Engineer: A helical tyrosine, flanked in sequence by two acidic residues, marks this site on the RES domain-containing protein from Achromobacter.

The target sequence is: MPFDEQARYEPPSHLQALVPSTAALLAALTHSVERLAAGTVLYRTAGDAKYLLPEVLINAYRFGPPMALRQEDEPLPYAWLYLARDLPTALWEGQLVRHDATRAGHFYIHPSAVETGVIGTLAFGRDLRLWNLSGEACAKLGIHDTISSSDYEACHWIGHRLREAMMSREPDAIPDGFCYPSRRMRGHQAIAIRSDILPDLKAGTTITHEPFGQSAAYEALRADALHEPAPSATRPMPRQSPRAGK

The starting minibinder is: MRELTRAEIFALYLEYEDDPEYEDVDLLRSEEDGKPYYVHVLNPKDGSSPRYEYVKVADDDED

The predicted pose of the binder on its target:
């Protein structure tokens, strides 16, 4: 395969110890499969209901392609739809709710979440097969700390090799995505679904949504004894990000 | 290196979250010699290496 430079598809040297080989990922995950039955309710938060199951995913986030595979002004070569098995996990993973890193025992609700956030429930119309990157497979691979880190760079490379391992399978054995431990809700799972199957999933998917700021979840969090308002985020002059097109 | 109040640290963190140059931002707490400091971890939208910004809490900030 001479079209792609081999070095472009390898992690930089400072990351190589953190990123398992494609072969190691195959060995750990090929038989570590979780089946998500059709109709299982999953949760996702977004800034608008149309982003709950969009036609195009534009953000790479934790497991999206590494910089070497991205091209300026081009769509990502692949992406993941991120979901959670339960609503609190979706709220914390989506950072609508955040602990107060400066005051143990307190959390706040992100101001923009109240104004624009939506809670979505999604139920897919068919079974999904997920490689289970939780538990023993993650332990054998030695990557729990890496995939739970605030530093996304190694995660991008893990995601890339994970996708390579998935796509190396026979077409009928390619998993639809993977589940992994939530770093923000320990003991709970987050889920990543391959972007390339989303058009086929969309027709059979049931989606409902509600504004977060008018939800029962918001009311409960606002009344929680550990809740405090976000520290002075008073910005009379908003940050100018006229649109991501910059 | 910068010394900021807790309110300033969070205000800056929220500014980073609104910045379209980052796909994710996080605020971590740590300590040096028993005194807290904070790290903003800023993951660029282009997938390049994160930027780390270290901030100390001003000594007279009790909360």
């Amino acid at each position: 395969m001479p079209f792609d430079e081999q070095a472009r598809y390898e992690p930089p040297s400072h990351l190589q110890a953190l990123v398992p080989s494609t072969a190691a990922l195959l060995a750990a995950l090929t038989h570590s499969v979780e089946r998500l039955a059709a109709g299982t309710v999953l949760y996702r938060t977004a800034g608008d209901a149309k982003y709950l199951l969009p036609e195009v995913l534009i953000n790479a986030y934790r497991f999206g392609p590494p910089m070497a595979l991205r091209q300026e002004d081009e769509p990502l070569p692949y992406a993941w739809l991120y979901l959670a098995r339960d609503l609190p996990t979706a709220l914390w993973e989506g950072q609508l709710v955040r602990h107060d890193a400066t005051r143990a025992g307190h959390f706040y609700i992100h101001p923009s979440a109240v104004e624009t956030g939506v809670i979505g429930t999604l139920a897919f119309g068919r079974d999904l097969r997920l490689w289970n990157l939780s538990g023993e497979a993650c332990a054998k691979l030695g990557i729990h700390d890496t995939i739970s880190s605030s530093d996304y760079e190694a995660c991008h490379w893990i995601g890339h090799r994970l996708r390579e391992a998935m796509m190396s399978r026979e077409p009928d054995a390619i998993p639809d995505g993977f589940c992994y431990p939530s770093r923000r809700m320990r003991g709970h799972q987050a889920i990543a679904i391959r972007s390339d199957i989303l058009p086929d999933l969309k027709a059979g998917t049931t989606i409902t949504h509600e504004p977060f700021g008018q939800s029962a979840a918001y009311e409960a969090l606002r009344a929680d004894a550990l809740h405090e308002p976000a520290p002075s985020a008073t910005r009379p002059m908003p940050r100018q990000s006229p649109r991501a097109g910059k | 290196m910068r010394e900021l109040t807790r309110a300033e640290i969070f205000a800056l963190y929220l500014e980073y979250e609104d910045d379209p140059e980052y796909e994710d931002v996080d605020l971590l707490r740590s300590e040096e010699d028993g005194k807290p400091y904070y790290v903003h971890v800023l993951n660029p939208k282009d997938g390049s290496s994160p930027r780390y910004e270290y901030v100390k809490v001003a000594d007279d900030d009790e909360d």

How do they meet?

Analyst: Every structure and binding outcome here is computed, not measured. That tyrosine, target Tyr152, meets the binder's strands, while the binder's first helix lies along target Arg98, Asp100, Tyr108 and His110. Each round makes swaps in the parent, the best binder so far.

Engineer: Take Arg6 to Gln and Glu15 to Asp, in the helix. Arg6 rests on target Thr102, and Glu15 lies against target Arg235 in a salt bridge.

Analyst: Predicted binding is reduced. Gln6 adds a hydrogen bond to the Thr102 backbone. Asp15 keeps the bridge without the packing, and binder Asp26 loses its bridge to target Arg184. Shorter side chains may fit less closely, but neither swap is isolated.

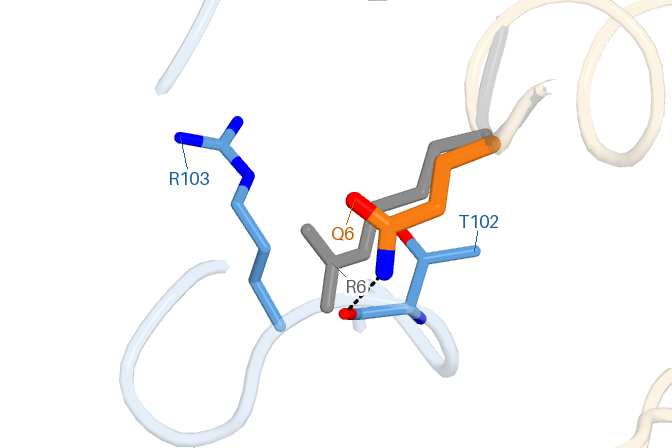
Arg6 to Gln near target Thr102 and Arg103, with the old side chain gray, the new one orange and target residues blue. Each close-up shows one of several predicted models, with close polar atoms joined by dashes; some don't hold up in repeat predictions, and the text doesn't count them.

Engineer: What about Asp24 to Lys and Arg29 to Val, in the second strand? Asp24 hydrogen-bonds to target Gln95 and Tyr152; Arg29 grazes target Ala101.

Analyst: This ranks lower. The binder docks differently, with Lys24 at target Thr40, Val41 and Arg85, and Val29 on target Glu210. Charge reversal probably suits the original, arginine-rich patch poorly.

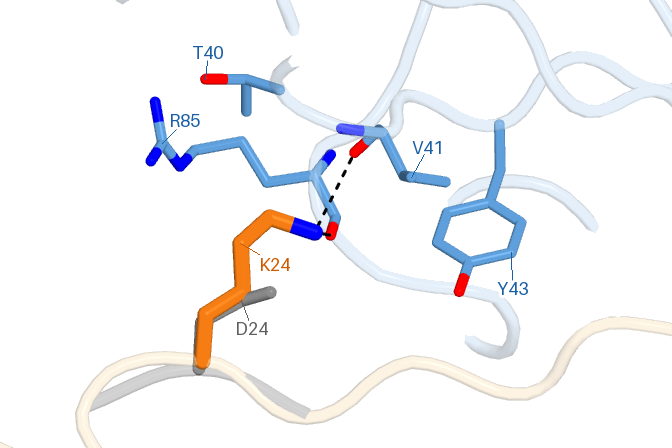
Asp24 to Lys near target Thr40, Val41 and Arg85, with the old binder overlaid on the new pose.

Engineer: And Leu14 to Val with Leu28 to Phe? Helix residue Leu14 leans on target His110, while strand residue Leu28 brushes target Ser150.

Analyst: The modelled interface deteriorates. Val14 only skims target Pro231, and Phe28 finds no lasting partner. Valine may be too short to reach His110.

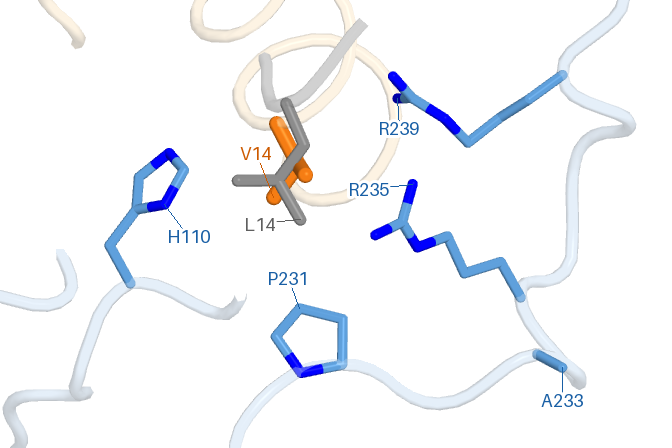
Leu14 to Val near target His110 and Pro231.

Engineer: Consider Phe10 to Tyr and Leu14 to Lys, in the helix. Phe10 nestles against target Asp100, Tyr108 and Pro231, and Leu14 against target His110.

Analyst: Predicted binding is sharply reduced, and the binder has no reliable placement. An extra hydroxyl may crowd position 10, or lysine may replace a nonpolar contact poorly.

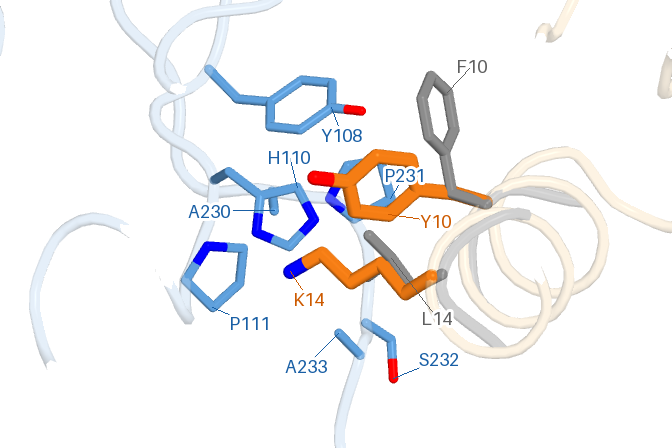
Phe10 to Tyr and Leu14 to Lys, overlaid on the parent's pose near target Tyr108, His110 and Pro231.

Engineer: On the strands, what of Glu23 to Lys and Tyr52 to Leu? Glu23 pairs with target Arg70 and hydrogen-bonds to target His156 and the Tyr61 backbone. Tyr52 bonds to target Asp151.

Analyst: The design ranks far lower, with its docking uncertain. Lysine could repel Arg70, and leucine has no hydroxyl to offer Asp151.

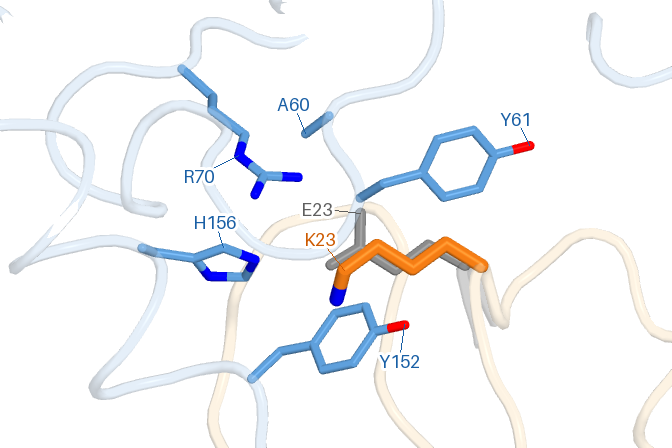
Glu23 to Lys, overlaid on the parent's pose near target Tyr61, Arg70 and His156.

Engineer: How about Phe10 to Tyr with Tyr13 to Trp? Phe10 touches target Asp100, Tyr108 and Pro231; Tyr13, a helical turn away, hydrogen-bonds to target Arg98.

Analyst: The modelled interface deteriorates badly, leaving no trustworthy pose. Both swaps enlarge a ring. Tyrosine at 10 now appears in two large losses, which casts suspicion on it without isolating it.

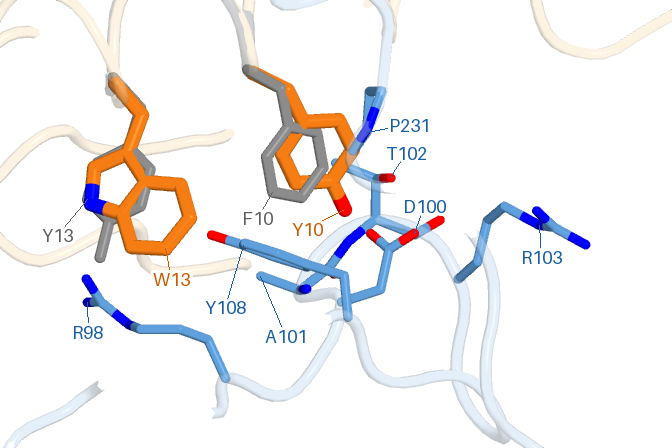
Phe10 to Tyr and Tyr13 to Trp, overlaid on the parent's pose near target Arg98, Asp100 and Tyr108.

Engineer: Take Pro20 to Val and Tyr38 to Trp. Pro20, in a loop, has no steady partner; Tyr38, on the third strand, rests on target Thr102.

Analyst: It ranks lower. Val20 stays unengaged, while Trp38 adds packing and a backbone hydrogen bond at target Ala101. However, binder Leu14 leaves target His110, and binder Lys45 loses target Asn59. The larger ring may gain locally at a cost elsewhere, or the loop may miss proline's stiffness.

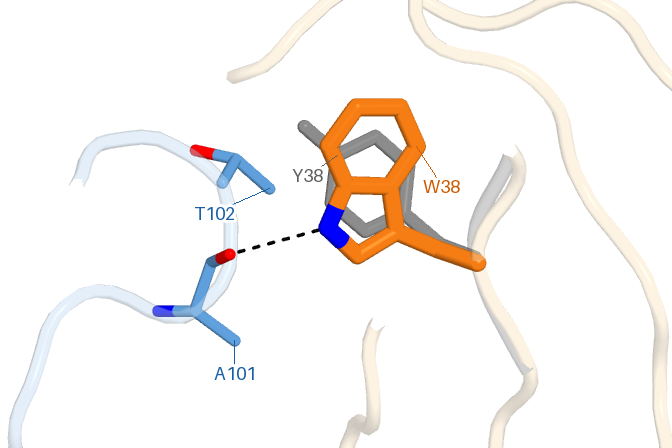
Tyr38 to Trp near target Ala101 and Thr102.

Engineer: And Glu17 to Met with Asp24 to Ala? From the helix, Glu17 bridges to target Arg98 and bonds to target His110. Asp24 bonds to target Gln95 and Tyr152.

Analyst: Predicted binding is greatly reduced, and no dependable pose emerges. Removing both carboxylates probably weakens the helix and strand contacts together.

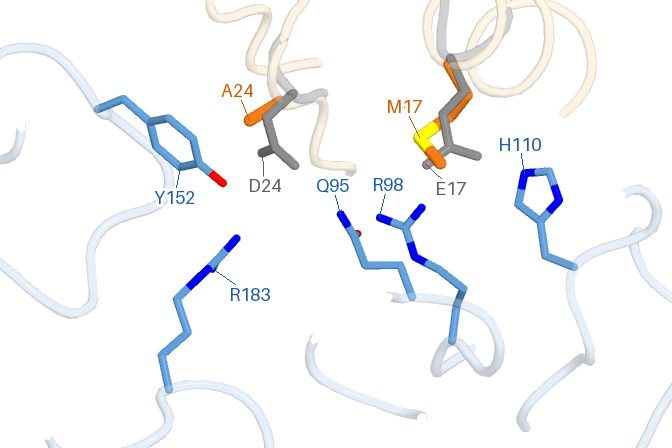
Glu17 to Met and Asp24 to Ala, overlaid on the parent's pose near target Arg98, His110 and Tyr152.

Engineer: What about Tyr38 to Phe and Gly47 to Glu? Tyr38 touches target Thr102, and loop residue Gly47 skims target Met67, Arg70, Glu153 and His156.

Analyst: That ranks much lower and cannot be placed with confidence. Phenylalanine keeps the ring, so the likelier culprit is glutamate, which adds bulk and negative charge near Glu153.

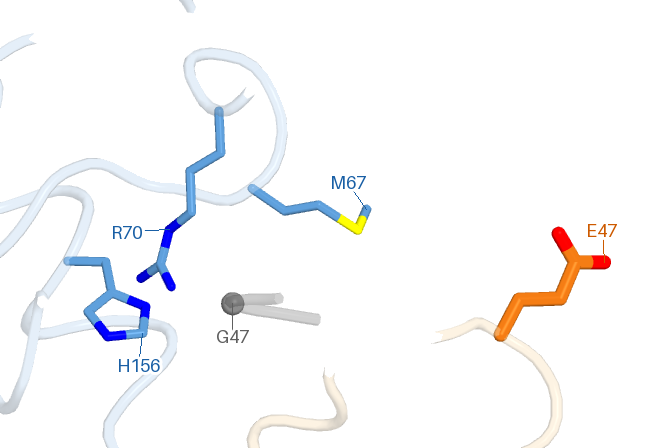
Gly47 to Glu, overlaid on the parent's pose near target Met67, Arg70 and His156.

Engineer: Consider Glu15 to Asp with Arg29 to Leu. Glu15 pairs with target Arg235, and Arg29 brushes target Ala101.

Analyst: Predicted binding is essentially unchanged, so the parent stays. Asp15 hardly reaches Arg235, Leu29 has no stable contact, and binder Asp26 loses target Arg184. Both salt bridges look dispensable, which points tentatively to Arg6 to Gln as the first round's problem.

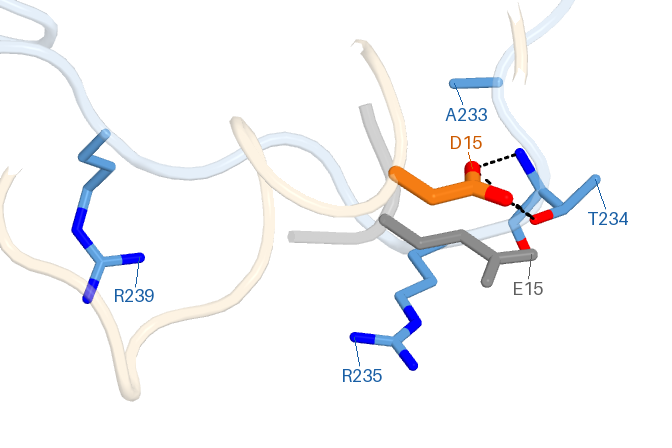
Glu15 to Asp near target Arg235 and Arg239.

Engineer: How about Phe10 to Gln and Asp18 to Glu, both in the helix? Phe10 sits against target Asp100, Tyr108 and Pro231; Asp18 grazes target Arg239.

Analyst: Predicted binding is improved, and both swaps enter the parent. Gln10 hydrogen-bonds to Asp100 and Tyr108 while still touching Pro231. Glu18 merely brushes target Gln240, so the gain probably comes from satisfying polar groups around position 10, despite hydrogen bonds lost elsewhere.

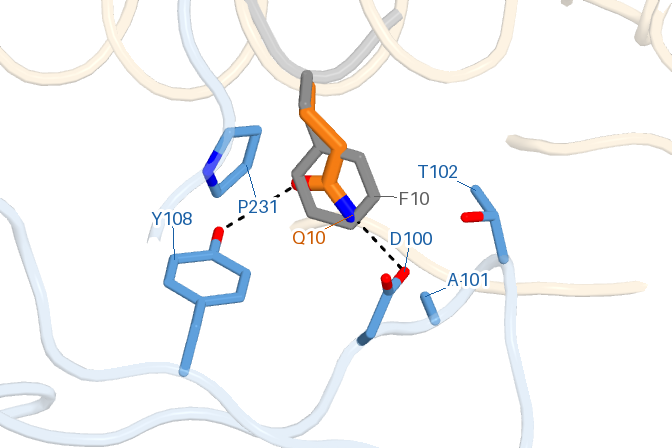
Phe10 to Gln near target Asp100, Tyr108 and Pro231.

Engineer: Take Gln10 to Asn and Pro50 to Ala. Gln10 bonds to target Asp100 and Tyr108, and loop residue Pro50 lies on target Asp151.

Analyst: The modelled interface improves, making this the parent. Asn10 keeps the Asp100 bond, while Ala50 only grazes Asp151. Binder Ile9 now meets target Thr102, and binder Val41 and Tyr52 press against Asp151. Smaller residues may let their neighbours settle closer, though either swap could be responsible.

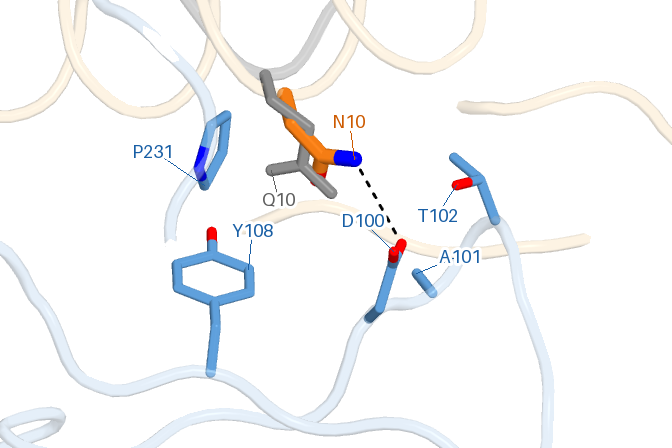
Gln10 to Asn near target Asp100, Thr102 and Pro231.

Engineer: And Arg29 to Tyr with Ser49 to Thr? Arg29 skims target Ala101; Ser49, in a loop, hydrogen-bonds to target Glu153.

Analyst: The pair ranks lower. Thr49 keeps that bond and adds packing, and Tyr29 stays marginal. Target Thr102 trades its contact with binder Ile9 for a bond to binder Asn10. These contacts do not explain the drop.

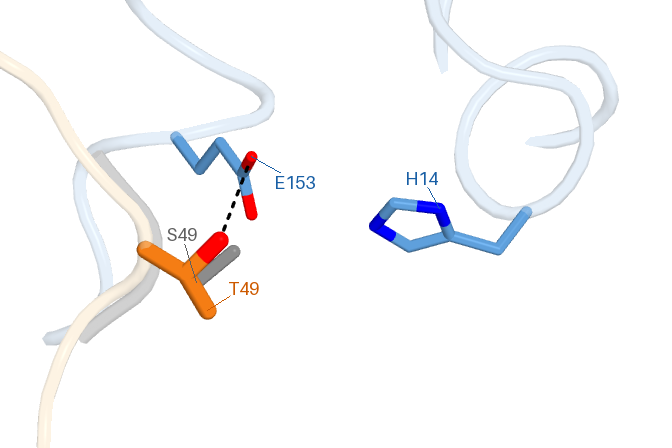
Ser49 to Thr near target His14 and Glu153.

Engineer: What of Glu17 to Gln and Glu23 to Asp? Glu17 now bridges to target Arg98 and Arg243 and bonds to target His110. Glu23 bonds to target Tyr61 and His156.

Analyst: Predicted binding is about the same, and the parent stays. The pose shifts: Gln17 rests on His110 without the bridges, and Asp23 keeps Tyr61. New bonds from binder Asn10 to target Thr102 and Tyr108 may compensate.

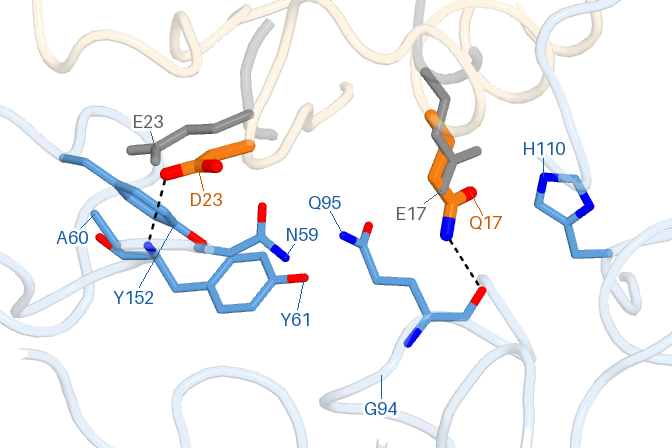
Glu17 to Gln and Glu23 to Asp near target Tyr61, His110 and Tyr152.

Engineer: Consider Glu15 to Arg and Asp24 to Tyr. Glu15 lies against target Arg235, and Asp24 bonds to target Tyr152.

Analyst: The modelled interface deteriorates severely, with no convincing placement. Arg15 may repel Arg235, and a bulky ring may not fit where the small acid sits. Every round replacing Asp24 so far ranks lower, though always with a second swap.

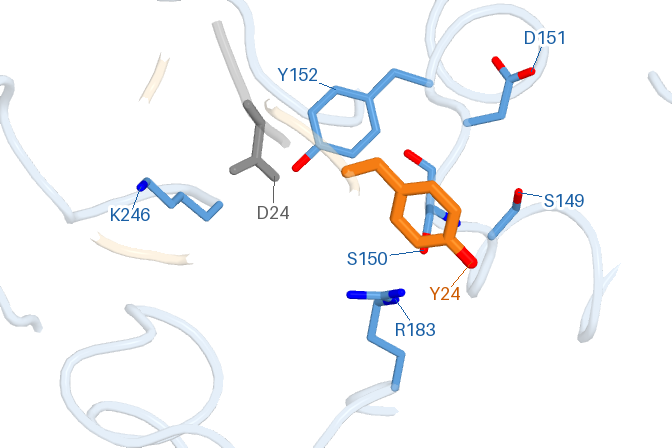
Asp24 to Tyr, overlaid on the parent's pose near target Tyr152 and Arg183.

Engineer: How about Glu18 to Arg and Asn43 to Phe? Glu18 touches target Pro238. Asn43, on the third strand, hydrogen-bonds to the backbone of target Ser150 and Tyr152.

Analyst: It ranks far lower, and its pose is unresolved. Phenylalanine's side chain cannot make those bonds, and arginine may be unwelcome near target Arg239.

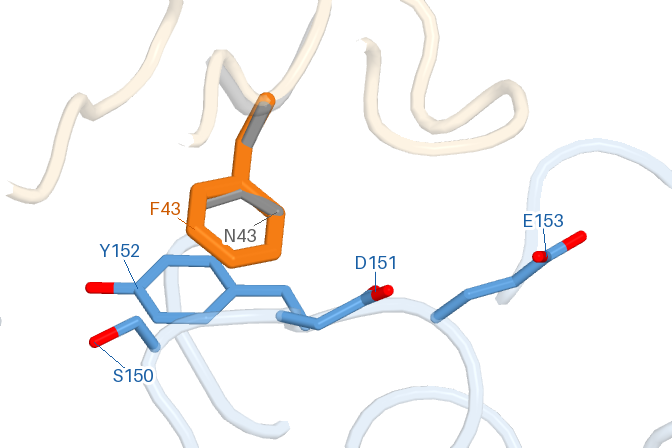
Asn43 to Phe, overlaid on the parent's pose near target Ser150 and Tyr152.

Engineer: And Asn10 to Lys with Arg29 to Gln? Asn10 bonds to target Asp100 and touches target Pro231; Arg29 grazes target Ala101.

Analyst: Predicted binding holds roughly level, so neither swap is kept. Lys10 forms salt bridges with target Asp100 and Glu228, while Gln29 remains peripheral. The cost of drawing charges out of water may offset the new bridges.

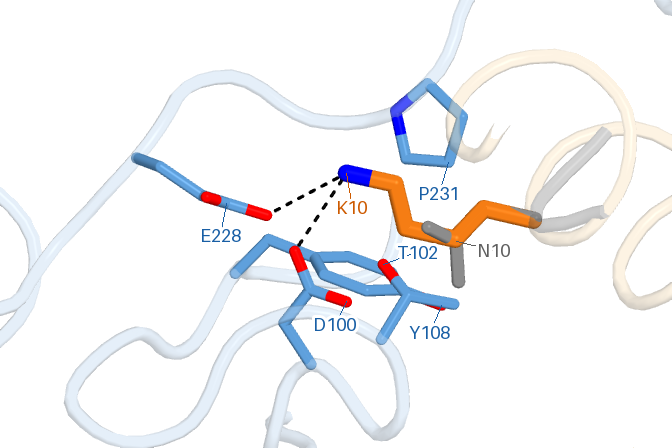
Asn10 to Lys near target Asp100, Glu228 and Pro231.

Engineer: Which design ranks highest overall?

Analyst: The one carrying Phe10 to Asn, Asp18 to Glu and Pro50 to Ala. Its predicted binding is greatly improved over the start, and its interface is modelled with confidence.

Its sequence is: MRELTRAEINALYLEYEEDPEYEDVDLLRSEEDGKPYYVHVLNPKDGSSARYEYVKVADDDED

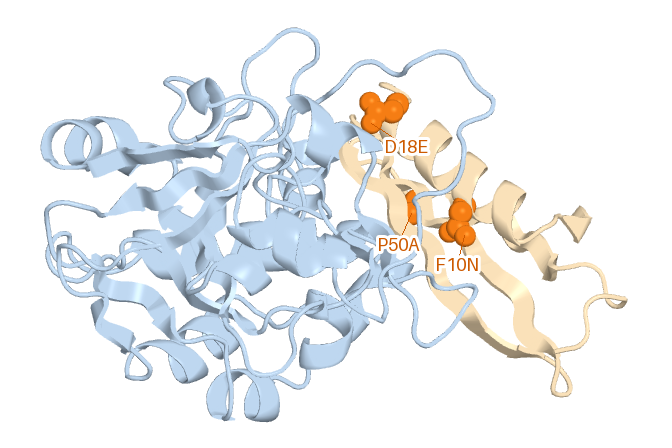
The whole final complex, with the target pale blue, the binder pale orange and side chains that differ from the start as orange spheres.

Engineer: So what does this target want from a binder?

Analyst: Because the swaps come in pairs, each preference is an inference. On the binder's helix, the predictions favor Asn, Gln or Lys at 10, able to bond to target Asp100. They also favor keeping Arg6 at target Thr102, Tyr13 at target Arg98, Leu14 at target His110, and a polar residue at 17.

On the binder's strands, they favor acids at 23 and 24 and asparagine at 43, around target Tyr61 and Tyr152, with Tyr38 at target Thr102 and Tyr52 at target Asp151. Binder Asp26 bridges to target Arg183 and Arg184, though no swap tests it. Small residues appear to suit loop positions 47 and 50.

The predictions argue against tyrosine at 10, lysine at 23 or 24, and large rings at 24 or 43. Overall, they favor compact polar side chains with a matching partner over added bulk.